The target is the AMP-activated protein kinase glycogen-binding domain-containing protein from Neocallimastigaceae.

Target sequence: MTKQQNKNLQPVLFRWKFGGKKVFLTGTFDNWQVSVPMMLDPEAPEEHIATLYLDRSKTHEFKFIVDGTWRLSADFETCDDHSGNFNNVLYPLPPQLLQHRFSHSKMNYAIPNRR

Starting minibinder sequence: QETVAEQAKRHGLTIELLDEAYNVLEKKGDSEEVKLAKEVIDALKEVLKEKDEVKQDEKSEEFKKEAAKAFPGLSVNQGLGQLLYLIEDYLENQ

Folding the sequences together gives this model.
């Protein structure tokens, strides 16, 4: 089995702008282990960020843990996990966008709701 | 599909870690938060100790009830993640 990286792996910037002192990100990508600390953005010192490499051909579900409380971000879409629980979600990118971004070196962020 | 015991092991939640966390919690008094955490820990230990698959499933359902009380609005897997987070926080701050 080759360990070559998946062409669909892309850096994804997560941003939490809704307060808190100690913020974590967790999701399907870390098996919900609460293993991704978010750091203050030096250029926006009340906002927390984390960058992950994720396979953007797949769905990723996640939540934020803010001072020990699990919260959804209004800046991302949500989905029903069908057990009475809702998660934030990143849906797959279409194949054309995956190829185009690699060719032009532009990073595609999970930011579209930052306006 | 994946059992509670398998999920707990994947999170690194061992009986030894749960015992250590319980001992720290014994020193933190009797707040509702501490009481609920102890009950979740005890229920998970019963799941991990059980060797009979049918009885383990029954104990897993009891664990889910205790987890839902302590961590409302989380799935089982998320509740295990929250439990691990709390245990690490308790141990770090003793």
């Amino acid at each position: 089995m080759t360990k070559q990286q998946n062409k669909n792996l892309q850096p994804v910037l997560f941003r939490w702008k809704f307060g808190g002192k100690k913020v974590f990100l967790t999701g399907t990508f870390d098996n919900w282990q609460v293993s991704v600390p978010m750091m203050l953005d030096p250029e926006a010192p009340e906002e927390h960020i984390a960058t992950l490499y994720l396979d953007r051909s797949k769905t990723h579900e996640f939540k934020f843990i803010v001072d020990g409380t699990w919260r959804l971000s209004a800046d991302f879409e949500t989905c029903d996990d069908h057990s009475g629980n809702f998660n934030n979600v990143l849906y797959p990118l279409p194949p054309q966008l995956l190829q185009h971004r690699f060719s032009h070196s532009k990073m595609n962020y999970a930011i579209p709701n930052r306006r | 599909q994946e059992t509670v015991a398998e999920q707990a092991k994947r999170h690194g939640l061992t009986i030894e870690l749960l015992d250590e966390a319980y001992n720290v919690l014994e020193k933190k008094g009797d707040s509702e938060e501490v009481k609920l955490a102890k009950e979740v820990i005890d229920a998970l230990k019963e799941v991990l100790k059980e060797k009979d698959e049918v009885k383990q499933d029954e104990k897993s359902e009891e664990f889910k009830k205790e987890a839902a009380k302590a961590f409302p609005g989380l799935s089982v897997n998320q509740g295990l993640g929250q439990l691990l987070y709390l245990i690490e926080d308790y141990l770090e701050n003793q």

All structures and binding effects described here are computed, and none is measured.

The first variant combines binder mutations L74I, N77H, Q78L and Q82R. L74 rests against target W70, and N77 against target W32. Q78 touches both tryptophans and hydrogen-bonds to target N85 and N87, while Q82 hydrogen-bonds to target W70 and the G68 backbone. Summary for this set: a large predicted setback. No reliable bound arrangement emerges, and the cause cannot be pinned on one mutation.

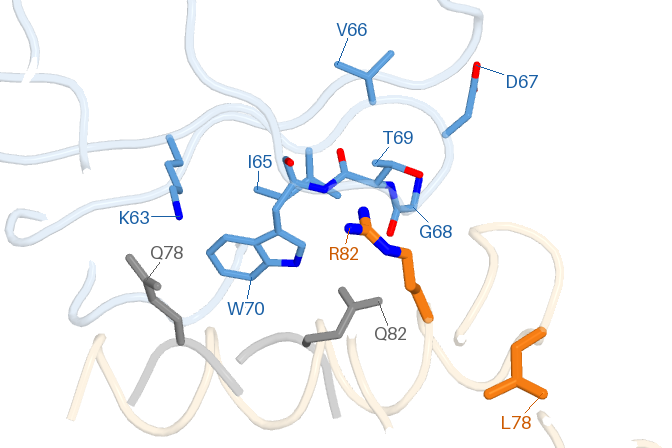
Q82R and Q78L near target G68 and W70, overlaid on the parent's pose, with old side chains gray, new ones orange and target residues blue. Each close-up shows one of several predicted models, with close polar atoms joined by dashes; a bond that most other predictions lack is treated as absent in the text.

Q82D alters the helix 5 glutamine that lies against target W70 and hydrogen-bonds to it and to G68. This variant is predicted to bind far worse, and its placement is uncertain. Aspartate is shorter and cannot donate a hydrogen bond to a backbone carbonyl, which may explain the loss.

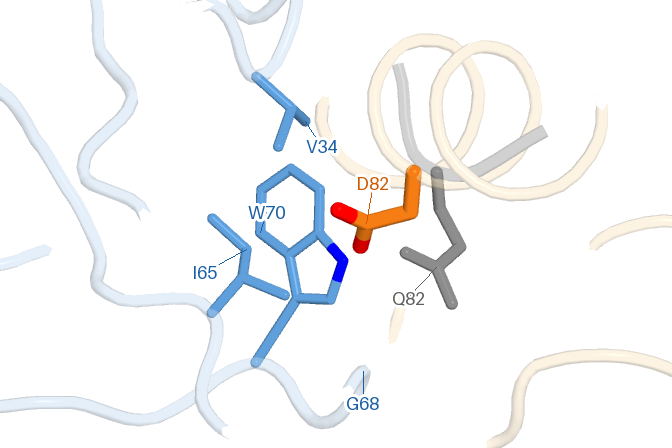
Q82D overlaid on the parent's pose, beside target V34, I65, G68 and W70.

R10M, S75A, Q78E and Q82E come together. R10 touches target N31 and makes a backbone hydrogen bond to Q33, S75 grazes target D81, S83 and N85, and both glutamines contact target W70. Introducing them sharply lowers predicted affinity and leaves no dependable complex. Glutamate keeps glutamine's shape but replaces its donor group with a charge, plausibly a poor match for this aromatic patch, though no mutation is isolated.

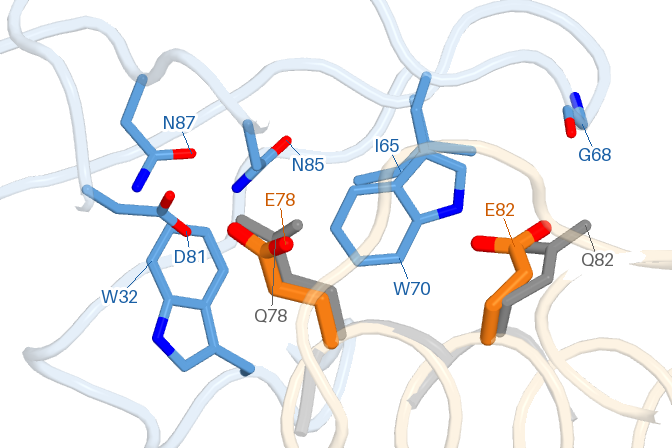
Q78E and Q82E overlaid on the parent's pose, near target W32, W70, N85 and N87.

Q78V changes the helix 5 residue that spans target W32 and W70 and bonds to N85 and N87. Introduced into the parent, it produces a large loss in predicted binding, with no trustworthy docking. Valine probably lacks both the reach and the polar tip that this site needs.

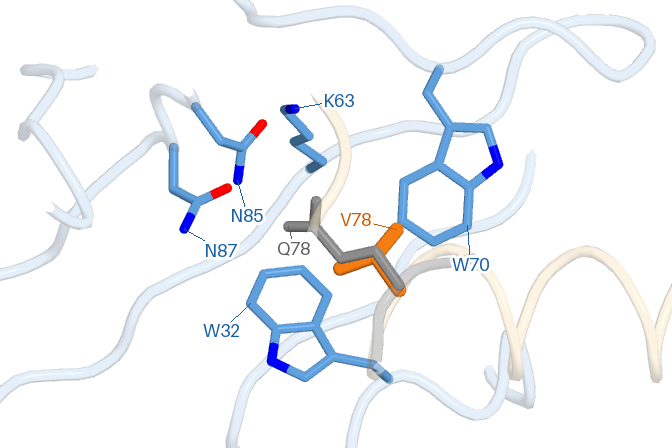
Q78V overlaid on the parent's pose, among target W32, W70, N85 and N87.

Q78Y puts an aromatic ring in place of the same glutamine, by the target's tryptophans and asparagines. Summary for Q78Y: a large computed setback. The binder again has no well-defined position. Since a smaller and a larger residue both fare poorly, the site seems to need glutamine's particular length and amide.

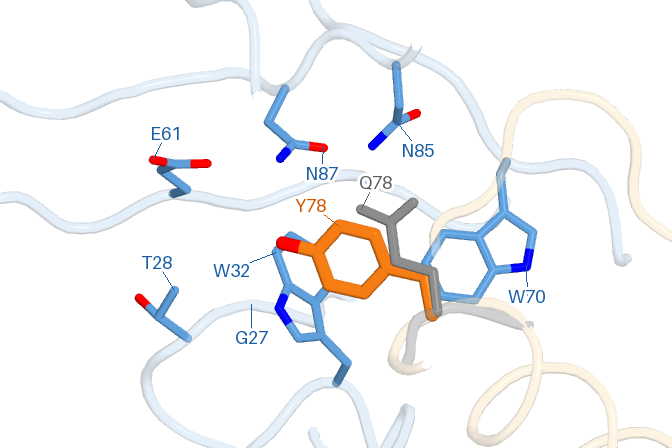
Q78Y overlaid on the parent's pose, near target W32, W70, N85 and N87.

L84M changes a helix 5 leucine that only brushes target Q33. This variant is predicted to bind better and becomes the parent. M84 has no persistent contact with the target, so the contacts do not explain the gain.

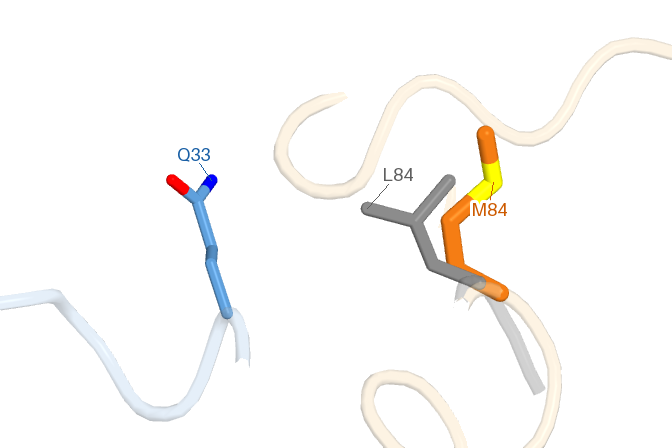
L84M beside target Q33.

The next variant carries L74M, S75K, Q82R and Y85V. L74 and Q82 lie against target W70, S75 skims the target loop around S83, and Y85 covers target F24 and G68. Introducing the set greatly lowers predicted affinity, and no bound geometry is reliable. Losing the tyrosine ring and the glutamine amide could both matter, but their effects are not separated.

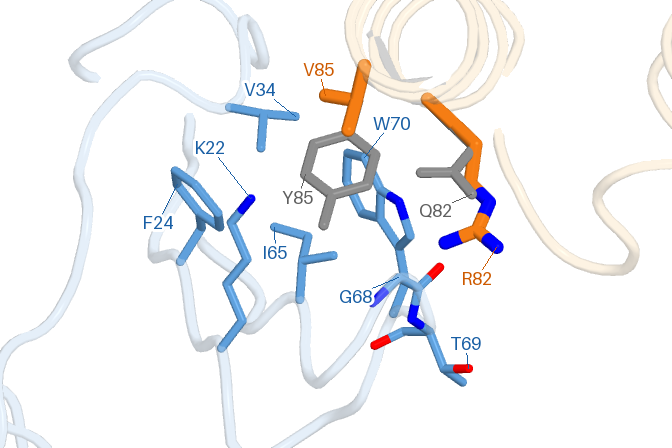
Y85V and Q82R overlaid on the parent's pose, near target F24, V34, G68 and W70.

R10D reverses the charge of a helix 1 residue whose contact in the parent is a backbone hydrogen bond to target Q33. It produces a large gain in predicted binding and is carried forward. D10 keeps the same bond, so the contacts offer no explanation. A more favorable local charge is one possibility.

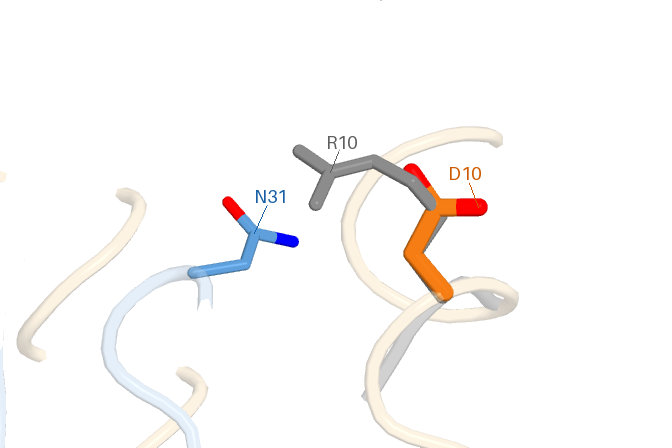
R10D beside target N31.

L74M, now alone, changes the loop leucine resting on target W70. Summary for L74M: a large predicted setback. Methionine still touches W70, so keeping that contact is not enough. The longer side chain may sit less comfortably between the loop and the ring.

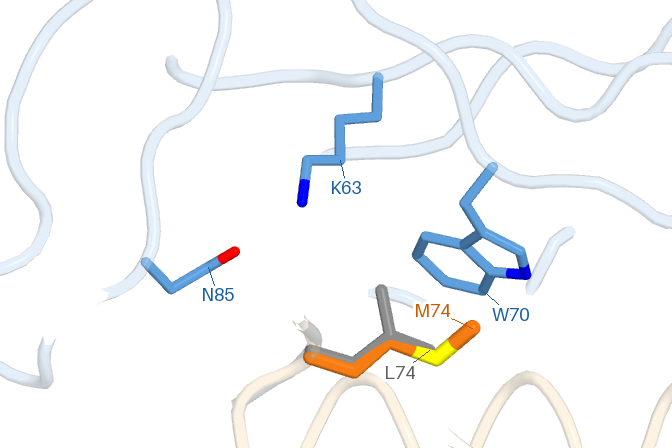
L74M among target K63, W70 and N85.

E33R, A37M, N77E and E88K are tried together. Of these binder positions, only N77 engages the target, bonding to N31 and touching W32. The variant is predicted to bind worse. E77 retains the W32 contact but loses the N31 bond, while binder H11 gains a hydrogen bond to the target W32 backbone. The lost bond may contribute, as may the other mutations, which remain out of contact.

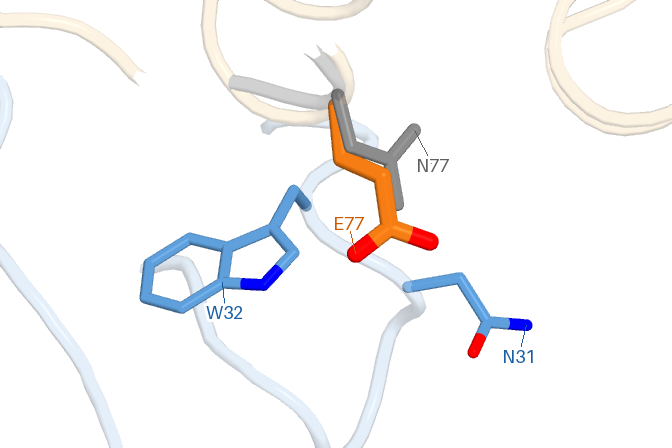
N77E beside target N31 and W32.

A8I, L74K, Q78E and Y85E follow. A8 makes no lasting target contact, L74 and Q78 touch target W70, and Y85 lies over target F24, V34 and G68. Introducing them steeply lowers predicted affinity, leaving the complex unresolved. Placing several charges against largely nonpolar surface is a likely cause.

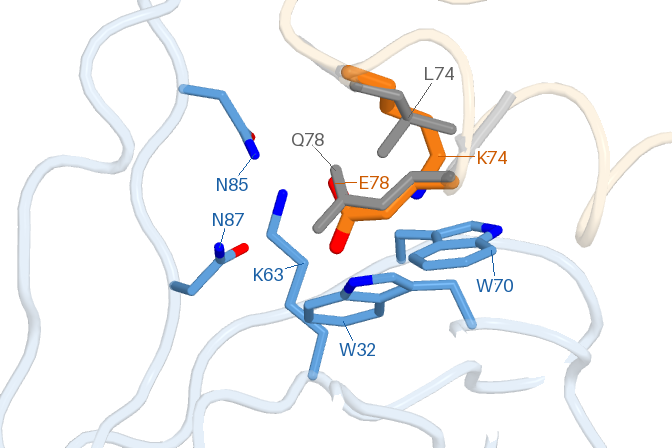
Q78E and L74K overlaid on the parent's pose, near target W32, K63 and W70.

N23D, E39K and V54K, at binder positions without stable target contacts, accompany L74A, which shortens the residue on target W70. Together they produce a gain in predicted binding, and all four are kept. A74 still touches W70. Binder H11 now rests on target N31 and hydrogen-bonds to Q33 through both backbone and side chain, instead of packing against it. The bonds from binder D10 to target Q33 and binder N77 to target N31 disappear. A smaller residue at 74 may let the binder settle differently, but the credit belongs to the set.

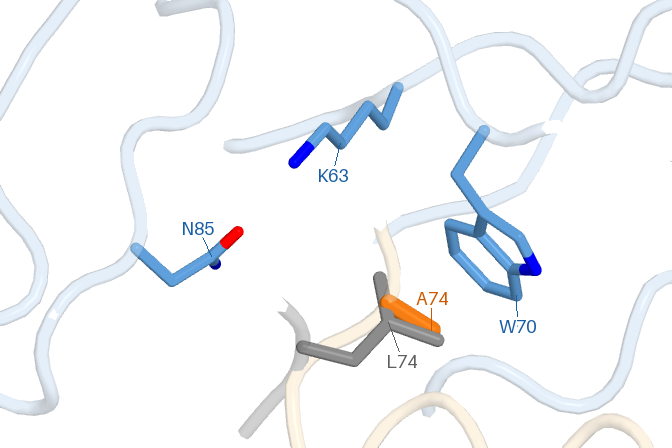
L74A among target K63, W70 and N85.

F71I changes a loop phenylalanine that only grazes target W70. Summary for F71I: a large computed setback. Isoleucine does pack against W70, but binder P72 loses its backbone hydrogen bond with that residue, and binder H11 loses its bonds to target Q33. The phenylalanine may hold the loop in shape, with effects reaching helix 1.

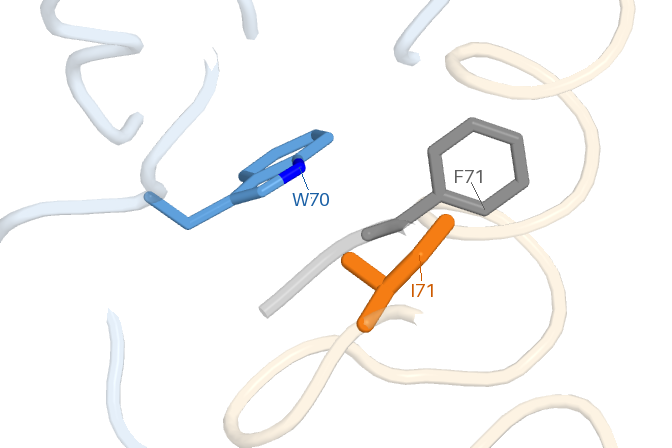
F71I beside target W70.

F71L replaces the same ring at the edge of target W70 with leucine. This variant is predicted to bind worse, by less than F71I. L71 makes no consistent target contact, and the backbone bonds of binder P72 and H11 are again lost. Binder Q82 gains a bond to the target G68 backbone but leaves V34. Both substitutions suggest that F71 mainly positions other residues.

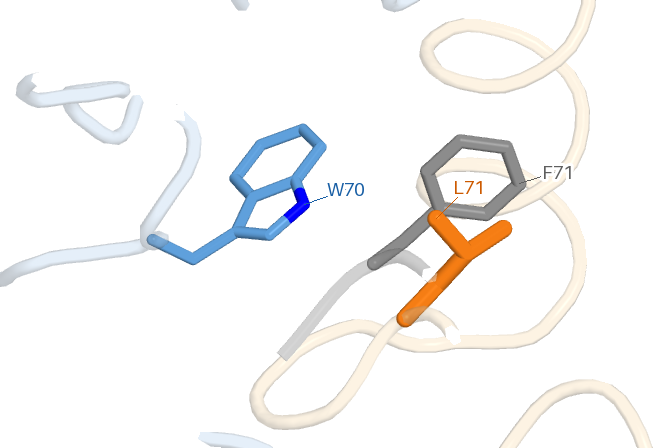
F71L beside target W70.

G73I adds a branched side chain to the loop glycine whose backbone hydrogen-bonds to target K63. Introducing it markedly lowers predicted affinity, and no convincing bound state remains. The loop may need a conformation that only glycine adopts easily, or simply lack room.

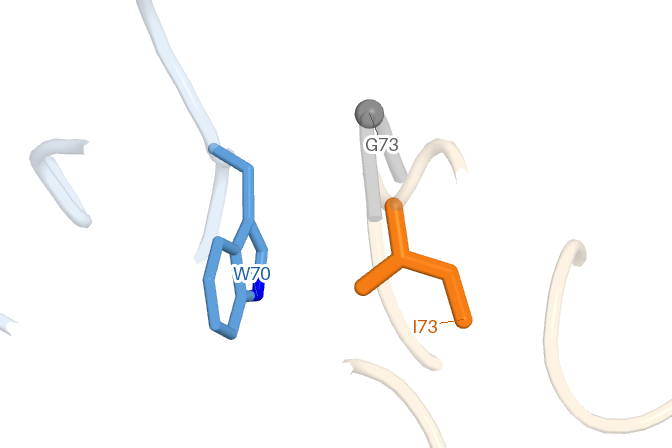
G73I overlaid on the parent's pose, beside target W70.

P72Q changes the loop proline that pairs backbone to backbone with target W70. Introduced into the parent, it produces a loss in predicted binding. The hydrogen bond survives, so the contacts do not account for the result. Proline's rigidity may help shape the loop before it binds.

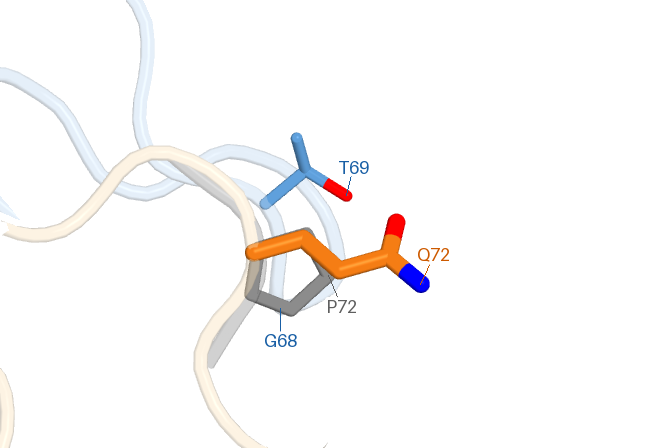
P72Q near target G68 and T69.

P72Y, Q78K, Q82M and Y85F alter residues that all meet the target. P72 bonds to the target W70 backbone, Q78 to target N87 and Q82 to target W70, while Y85 covers target F24 and V34. Summary for this set: a large predicted setback, with no credible placement. Removing both amides and the proline probably costs too much, and Y85F cannot be judged separately.

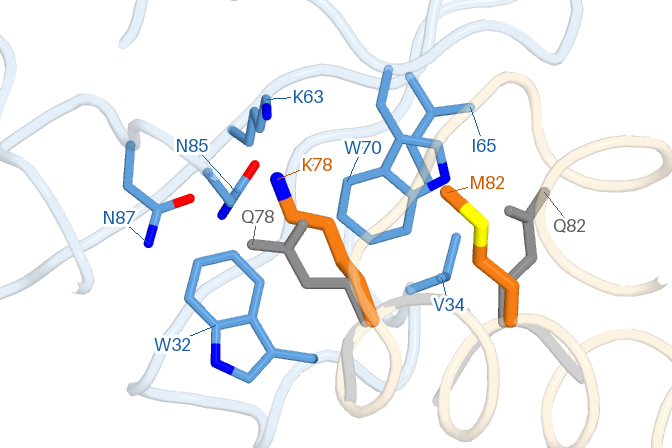
Q78K and Q82M overlaid on the parent's pose, near target W32, V34, W70 and N87.

Q78L, on its own, replaces the glutamine that touches target W32 and W70 and bonds to N87. This variant is predicted to bind far worse and has no settled orientation. Leucine could pack against tryptophan but cannot hydrogen-bond, which, alongside Q78V and Q78Y, points to a need for the amide.

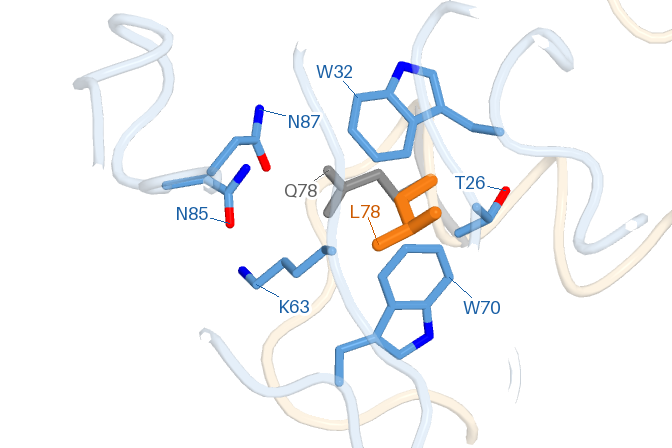
Q78L overlaid on the parent's pose, among target W32, W70, N85 and N87.

The best design carries R10D, N23D, E39K, V54K, L74A and L84M. It is predicted to bind far better than the starting design, with a confidently modelled interface.

Final sequence: QETVAEQAKDHGLTIELLDEAYDVLEKKGDSEEVKLAKKVIDALKEVLKEKDEKKQDEKSEEFKKEAAKAFPGASVNQGLGQLMYLIEDYLENQ

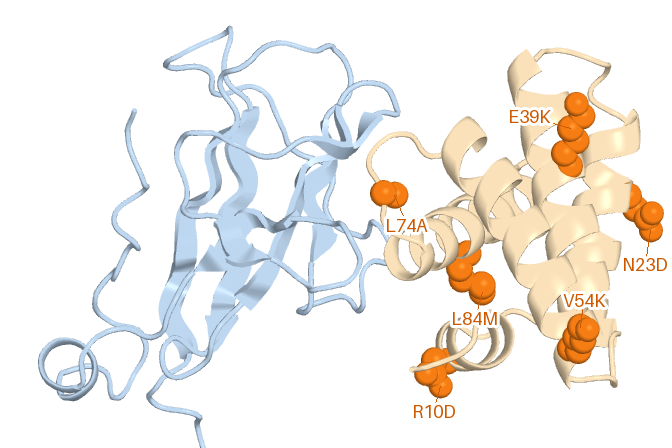
The final complex, with the target pale blue, the binder pale orange and side chains that differ from the start shown as orange spheres.

The predictions favor a binder built around target W70 and W32. Glutamine at binder 78 touches both rings and bonds to target N87, while glutamine at 82 bonds to W70 and packs against it and V34. Tyrosine at 85 covers target F24 and V34, although it is never changed alone.

In the binder loop, the predictions favor F71, P72 and G73, which appear to present the backbone to target W70 and K63. Position 74 accommodates leucine or, in the best design, alanine, and S75 rests on target N85. On helix 1, H11 engages target N31 and Q33. Aspartate at 10 and methionine at 84 are favored for reasons the contacts leave open.

The changes to avoid, by these predictions, are aliphatic or aromatic replacements for Q78, aspartate at 82, methionine at 74, substitutions in the 71–73 loop, and groups of new charges against the target's aromatic surface.